A minibinder against an Algimonas DUF2147 domain-containing protein

The starting design was a helical minibinder of 87 residues, docked against strands and loops of a DUF2147 domain-containing protein from Algimonas. All structures and binding effects described here were computed, not measured.

Target sequence: MKLLVIAFALSAASAPAFASDSVHGLWLTEAGTGTVRVADCGDGTPCGIIETAEIPDGEPATDVNNADPAKRNEPIIGLTMLDGFEQSGDKWKKGRIYNPEDGKSYKSSIQLDDDPGVLKVKGCIAFLCQTQRWTRVEE

Starting design: GEEEEEEDERREAKIARITERHKARAPGGELINNPRYIAEIYAELREAGLGEPAERLARRSDEYEDPDEFDELMERRAREHDGEDDD

Folding the sequences together gives this model.
Amino acid sequence: MKLLVIAFALSAASAPAFASDSVHGLWLTEAGTGTVRVADCGDGTPCGIIETAEIPDGEPATDVNNADPAKRNEPIIGLTMLDGFEQSGDKWKKGRIYNPEDGKSYKSSIQLDDDPGVLKVKGCIAFLCQTQRWTRVEE
Amino acid sequence: GEEEEEEDERREAKIARITERHKARAPGGELINNPRYIAEIYAELREAGLGEPAERLARRSDEYEDPDEFDELMERRAREHDGEDDD
Repeated sequence: MKLLVIAFALSAASAPAFASDSVHGLWLTEAGTGTVRVADCGDGTPCGIIETAEIPDGEPATDVNNADPAKRNEPIIGLTMLDGFEQSGDKWKKGRIYNPEDGKSYKSSIQLDDDPGVLKVKGCIAFLCQTQRWTRVEE
Repeated sequence: GEEEEEEDERREAKIARITERHKARAPGGELINNPRYIAEIYAELREAGLGEPAERLARRSDEYEDPDEFDELMERRAREHDGEDDD
């Protein structure tokens, strides 16, 4: 009579969560006036697409301030707001954030906060920098 | 010279402190999103004699691809001269 002892190798693969999809998702802007969907651009980097936006009464719902006249009839919803990032650890740096209110793009970085329901979105105009805290919209 | 470099750092620190004051009145990213705030900041800088230093600083900031790196520089400038600026 032999007892078969099966050695169960428990591989503890605990890797730190270190993925671009941690910034992926639907995000409510800090002002609460719009949502941005962050997803892969097709090249492993994140893009942010405006999914909803509050348009003040009497203001256009199109990209009327774009420097390219051919783009001024494009809807604000569906615009690429964030792109061009390079990964550096937990942060996406050297990107762009587009502001349809003035038709300009600014230098940007994005990173999850310690709370993964918060995305820190930094934008700079020349030497003026400010960070917004966008909150994850549960789907 | 070294004296000009220290004076430029003092001017940058004053620009940084003025900028931080305006950020405090424009939460939620409003400062970056609103051209009127930008114009008000530059008007205040010009009245303080900081117009050309601010233009030089703006051109220098364009050399930084990472906004965190430049932002950290400005915070350091403000701390290095904290409490010194009565000029």

The binder's four helices gathered around the target loop bearing F127 and L128. Binder residues I15, Y42, L45, L57, A58 and F70, among others, touched F127, while T19, I38 and I41 met L128. Nearby, the binder's E65, D66, D68 and D71 formed salt bridges with the target's K94, K93, K91 and K122.

The first design, N33->T/L57->F/Y64->D, was a poorer predicted binder than the start. Binder N33 had only grazed the target, L57 had lain against target F127, and the backbone of Y64 had hydrogen-bonded to target K107. The variant could not be placed reliably, leaving the cause open.

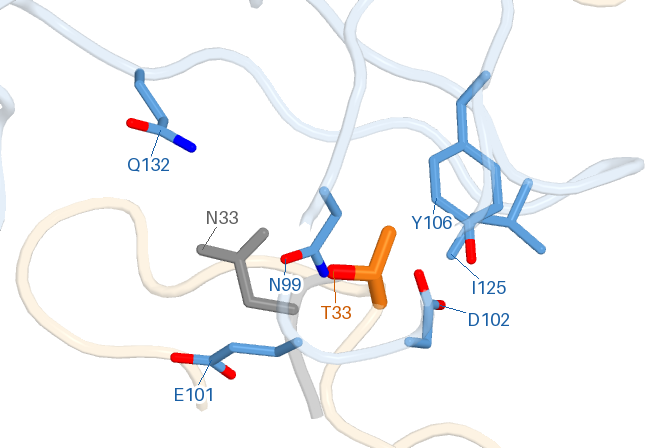
N33->T near target N99, E101 and Q132, with the old side chain gray, the new one orange and target residues blue. Dashes in these pictures mark polar contacts in a single prediction; the discussion ignores those that don't recur across predictions.

E30->S/L57->R/D62->I was predicted to weaken binding greatly, and no dependable complex emerged. Binder E30 and D62 had been marginal contacts. Arginine at 57 may have been the larger problem, since it would bring a charge into the nonpolar surroundings of target F127.

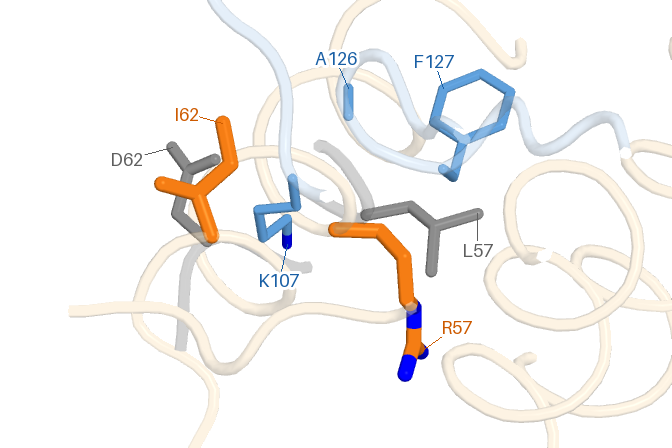
L57->R and D62->I with target K107, A126 and F127.

E65->Q/P67->K was inferior to the start by the score, and its placement was uncertain. It removed the charge that paired with target K94 and replaced a proline resting on target K107 and C124. A lysine there might be repelled by the target's own lysines.

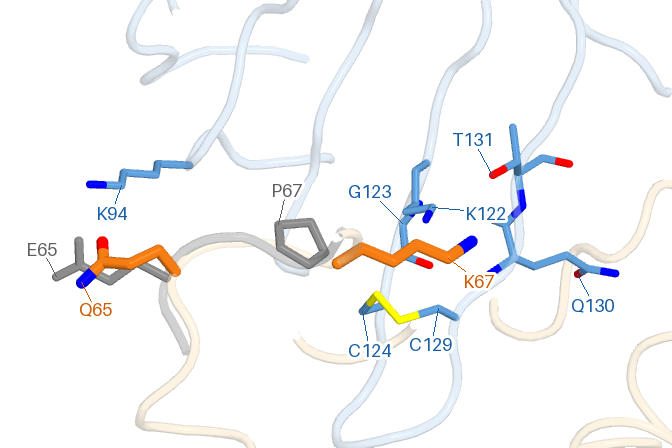
P67->K and E65->Q with target K94, K122 and C124.

E30->D/L57->N made a much poorer predicted binder, again without a trustworthy pose. Shortening E30 altered a residue that only brushed target Q130, whereas asparagine removed a leucine from beside target F127. With aromatic, charged and polar replacements all in losing designs, leucine seemed suited to position 57, though it was never changed alone.

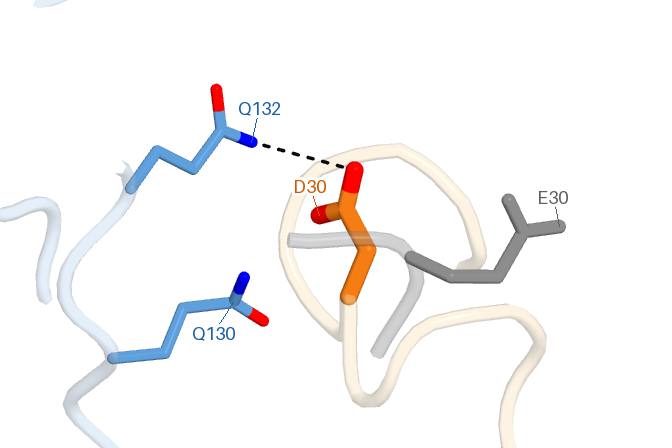
E30->D with target Q130 and Q132.

E30->A/D68->L/F70->Y was predicted to weaken binding, and its pose was unresolved. Binder F70 had touched target F127, while D68 had bridged target K91 and K122 and hydrogen-bonded to S109. Leucine can make none of those polar bonds, a plausible source of the loss.

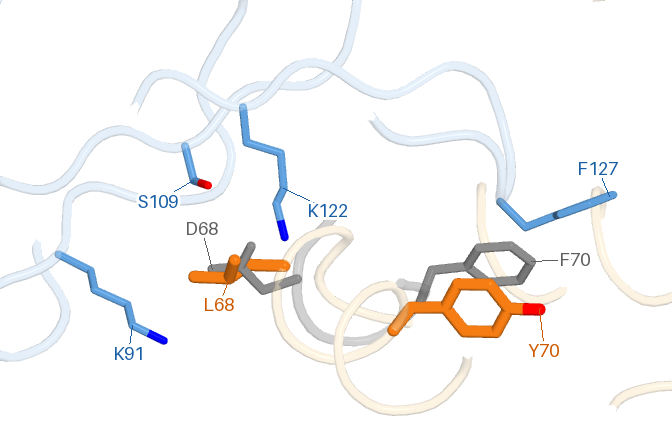
D68->L and F70->Y with target K91, S109, K122 and F127.

K23->F/E65->I was far inferior by the score. Binder K23 had hydrogen-bonded to the backbone of target C129, and E65 had paired with target K94. Neither nonpolar side chain could reproduce those bonds, but no reliable structure showed which mattered.

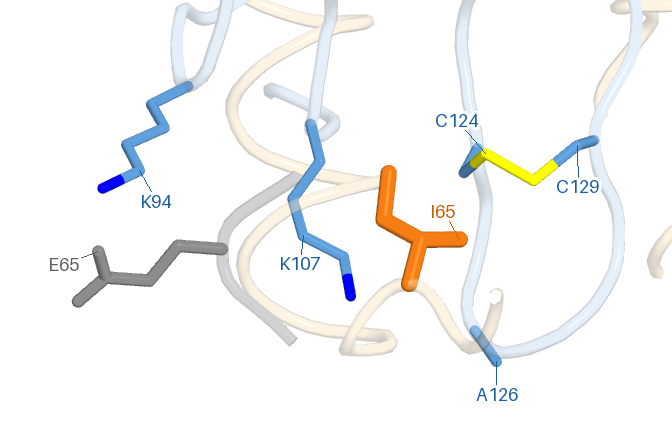
E65->I with target K94 and K107.

I15->V/F70->Y left predicted binding about unchanged. Both new residues still touched target F127, and the tyrosine added a hydrogen bond to its backbone. Other contacts came and went, including the loss of binder L57 against F127, perhaps cancelling any gain. The start remained the best design so far.

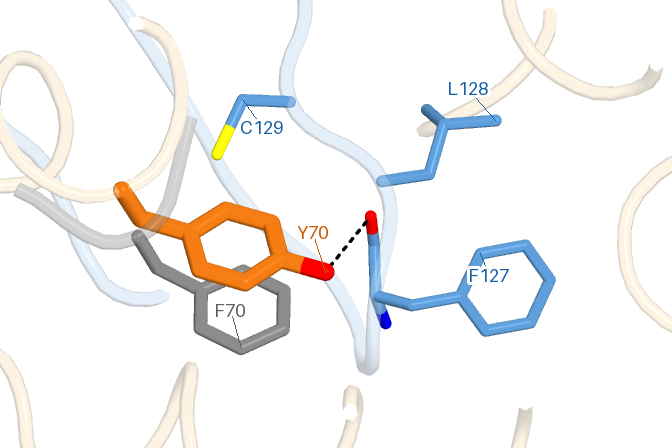
F70->Y with target F127, L128 and C129.

T19->V/F70->I was a better predicted binder. Threonine had touched target L128, and valine, similar in shape but lacking the hydroxyl, reached F127 as well. Isoleucine at 70 kept the contact with F127 and added target C124 and C129. This broader nonpolar fit probably helped, and both mutations were carried forward.

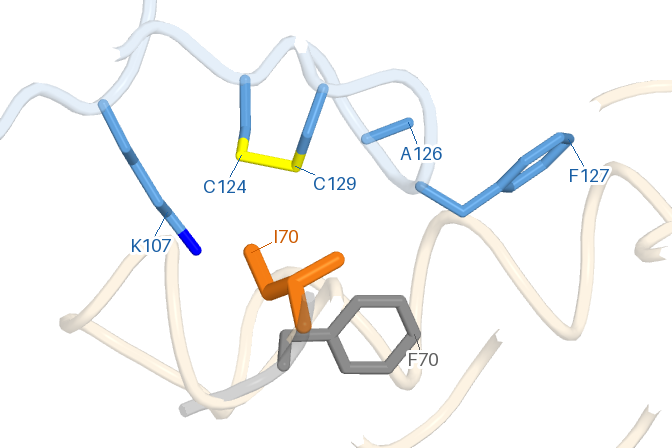
F70->I with target C124, F127 and C129.

N34->L/Y64->L was predicted to strengthen binding further and became the best design so far. Binder N34 had made no lasting contact, but leucine settled against target G123, I125, L128 and Q130. Position 64 kept its backbone hydrogen bond to target K107. The newly covered, largely nonpolar patch was the likelier source of the gain.

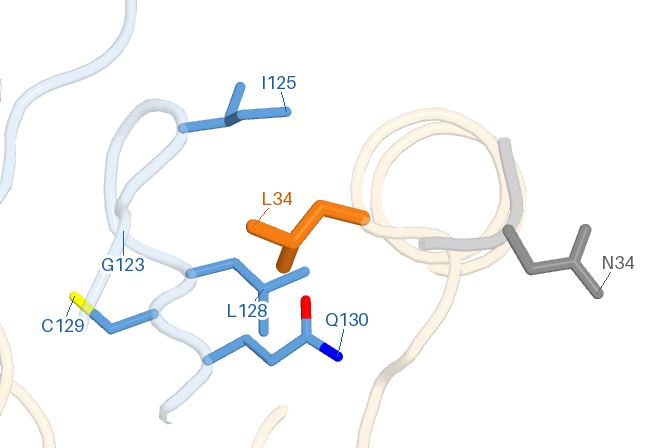
N34->L with target G123, I125, L128 and Q130.

V19->I/L34->Q was inferior by the score to that design. Isoleucine at 19 touched target L128 as well as F127, but glutamine abandoned the patch that L34 had covered and only skimmed target E101. A polar amide apparently suited that surface less well.

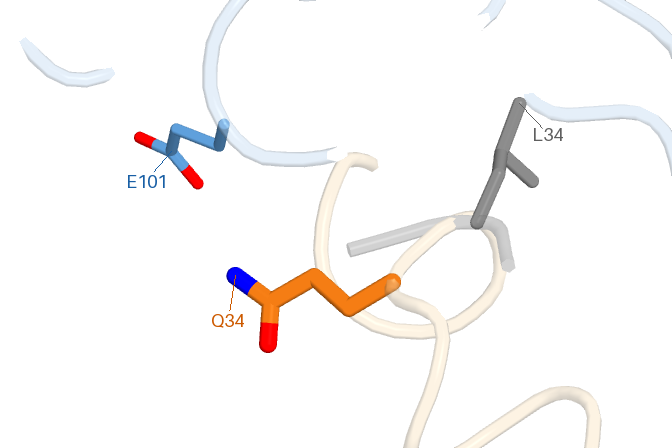
L34->Q with target E101.

E65->D/D66->Y/P67->V gave a poorer predicted binder. Positions 65 and 67 kept their target neighbors. Tyrosine at 66 lay against target K93 and K94 but could not retain the salt bridge to K93. That loss, along with binder L34 slipping off target I125 and L128, may explain the result.

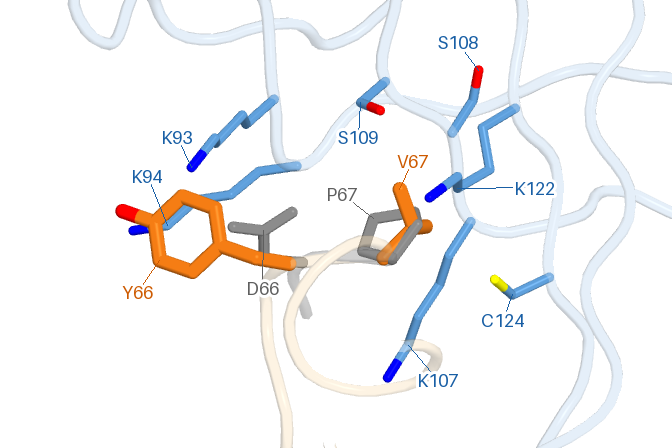
P67->V and D66->Y with target K93, K94, K107 and C124.

L64->Q/D66->A was predicted to weaken binding sharply. Neither position held a steady contact afterward, so the backbone hydrogen bond to target K107 and the salt bridge to target K93 both vanished. Because a backbone bond needs no particular side chain, its loss suggested that the binder's loop had shifted.

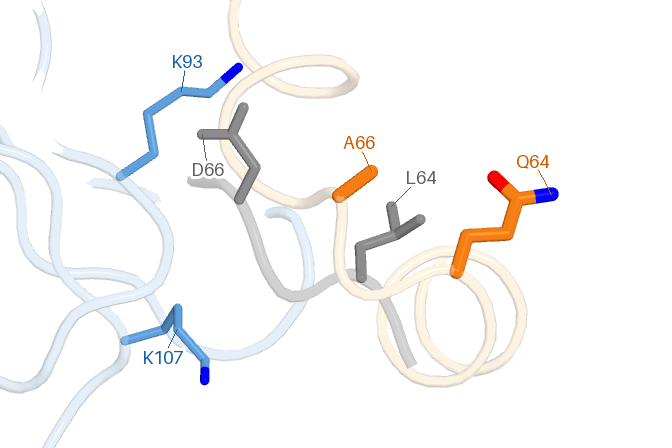
D66->A and L64->Q with target K93 and K107.

L34->N/S61->A was far inferior by the score and could not be docked with confidence. Binder S61 had touched target F127 and bonded to target K107 through its backbone, which alanine could also do. Removing L34 from its nonpolar patch was the likelier cause, although earlier designs had docked with asparagine there.

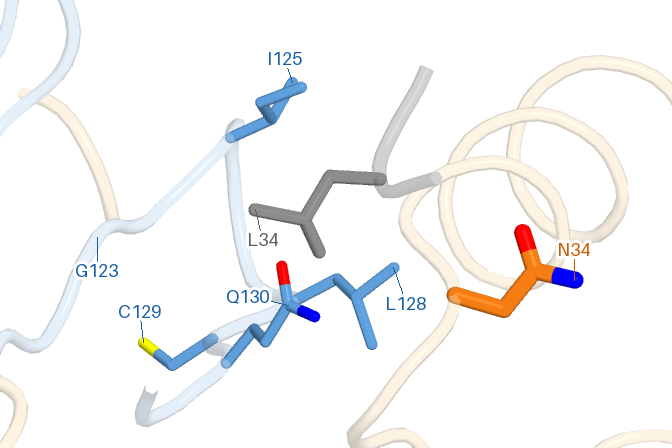
L34->N with target G123, I125, L128 and Q130.

E30->R/D62->Y was a much poorer predicted binder. Binder residue 30, previously peripheral, formed a salt bridge with the target's own E30. Tyrosine at 62 kept the backbone bond to target K107 and added contact with A126. Binder K23 and I38 lost their contacts with target L128 and F127, respectively, but the contacts did not explain so large a decline.

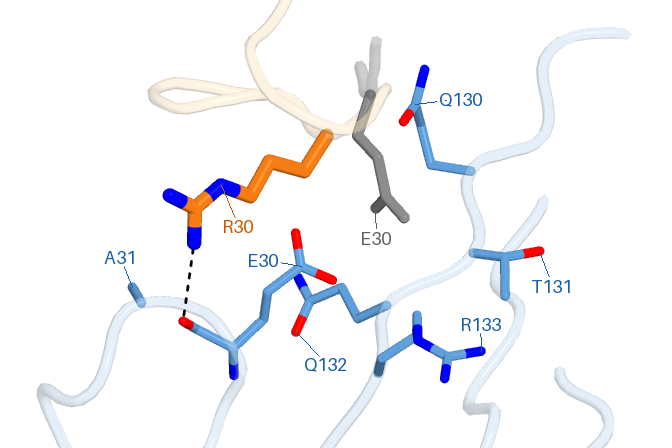
E30->R in the binder with target E30, Q130 and Q132.

A58->G/D68->G was predicted to weaken binding. Glycine at 58 all but lost the contact with target F127, and glycine at 68 gave up the salt bridges to target K91 and K122. Both lay in helices, which glycine tends to destabilize, so flexibility may have added to the cost.

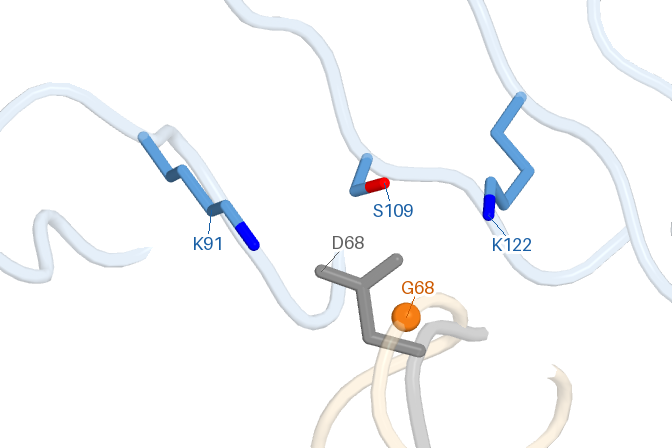
D68->G with target K91, S109 and K122.

Y37->I/S61->A/E65->D was superior by the score to the best design so far, and was kept. Isoleucine rested on target L128, which tyrosine had scarcely reached. Alanine preserved the contacts of S61, showing that these needed no hydroxyl. Where E65 had by then merely touched target K94, the shorter aspartate formed a salt bridge and a backbone-to-backbone hydrogen bond. Since S61->A and E65->D had each appeared in a losing design, the gain could be credited only to the combination.

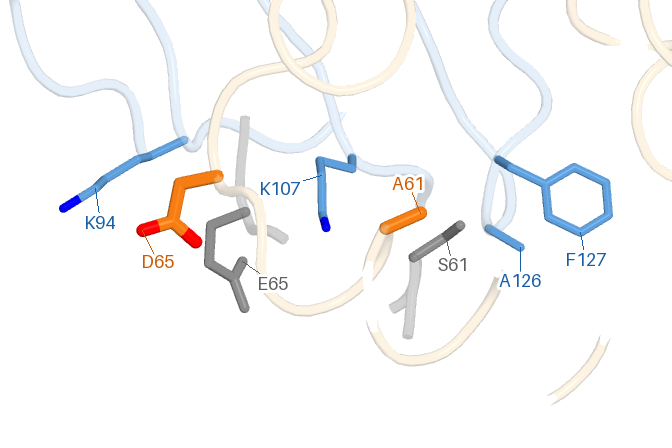
S61->A and E65->D with target K94, K107, A126 and F127.

That design was the best overall, a far better predicted binder than the start, with a confidently modelled interface. It carried T19->V/N34->L/Y37->I/S61->A/Y64->L/E65->D/F70->I.

Final design: GEEEEEEDERREAKIARIVERHKARAPGGELINLPRIIAEIYAELREAGLGEPAERLARRADELDDPDEIDELMERRAREHDGEDDD

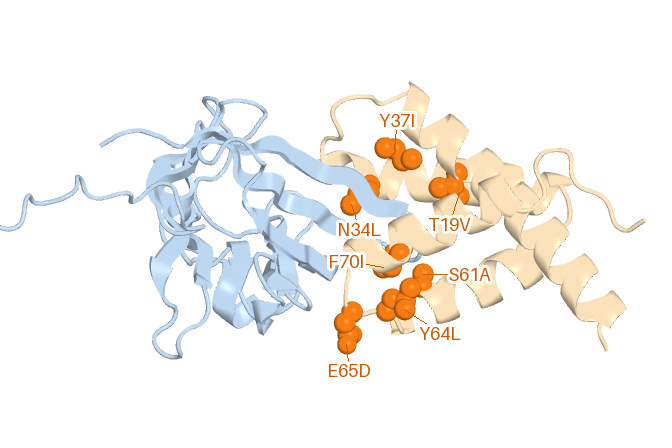
The final complex, with the target pale blue, the binder pale orange and the side chains that differ from the start as orange spheres.

The predictions favored a nonpolar enclosure for target F127, built from binder V19, I38, I41, Y42, L57, A58, A61, I70 and M74, with I70 also reaching target C124 and C129. They favored aliphatic side chains at binder positions 34 and 37, against target L128 and, for L34, I125. Beside this core, the preferred binder offered backbone hydrogen bonds from residues 61, 62 and 64 to target K107, kept P67 against the neighboring strands, and presented aspartates at 65, 66, 68 and 71 to target K94, K91 and K122.

Although every mutation was tested alongside others, the predictions argued against polar residues at binder position 34, replacement of L57 or P67, glycine in the contacting helices, and removal of the acidic side chains facing the target's lysines.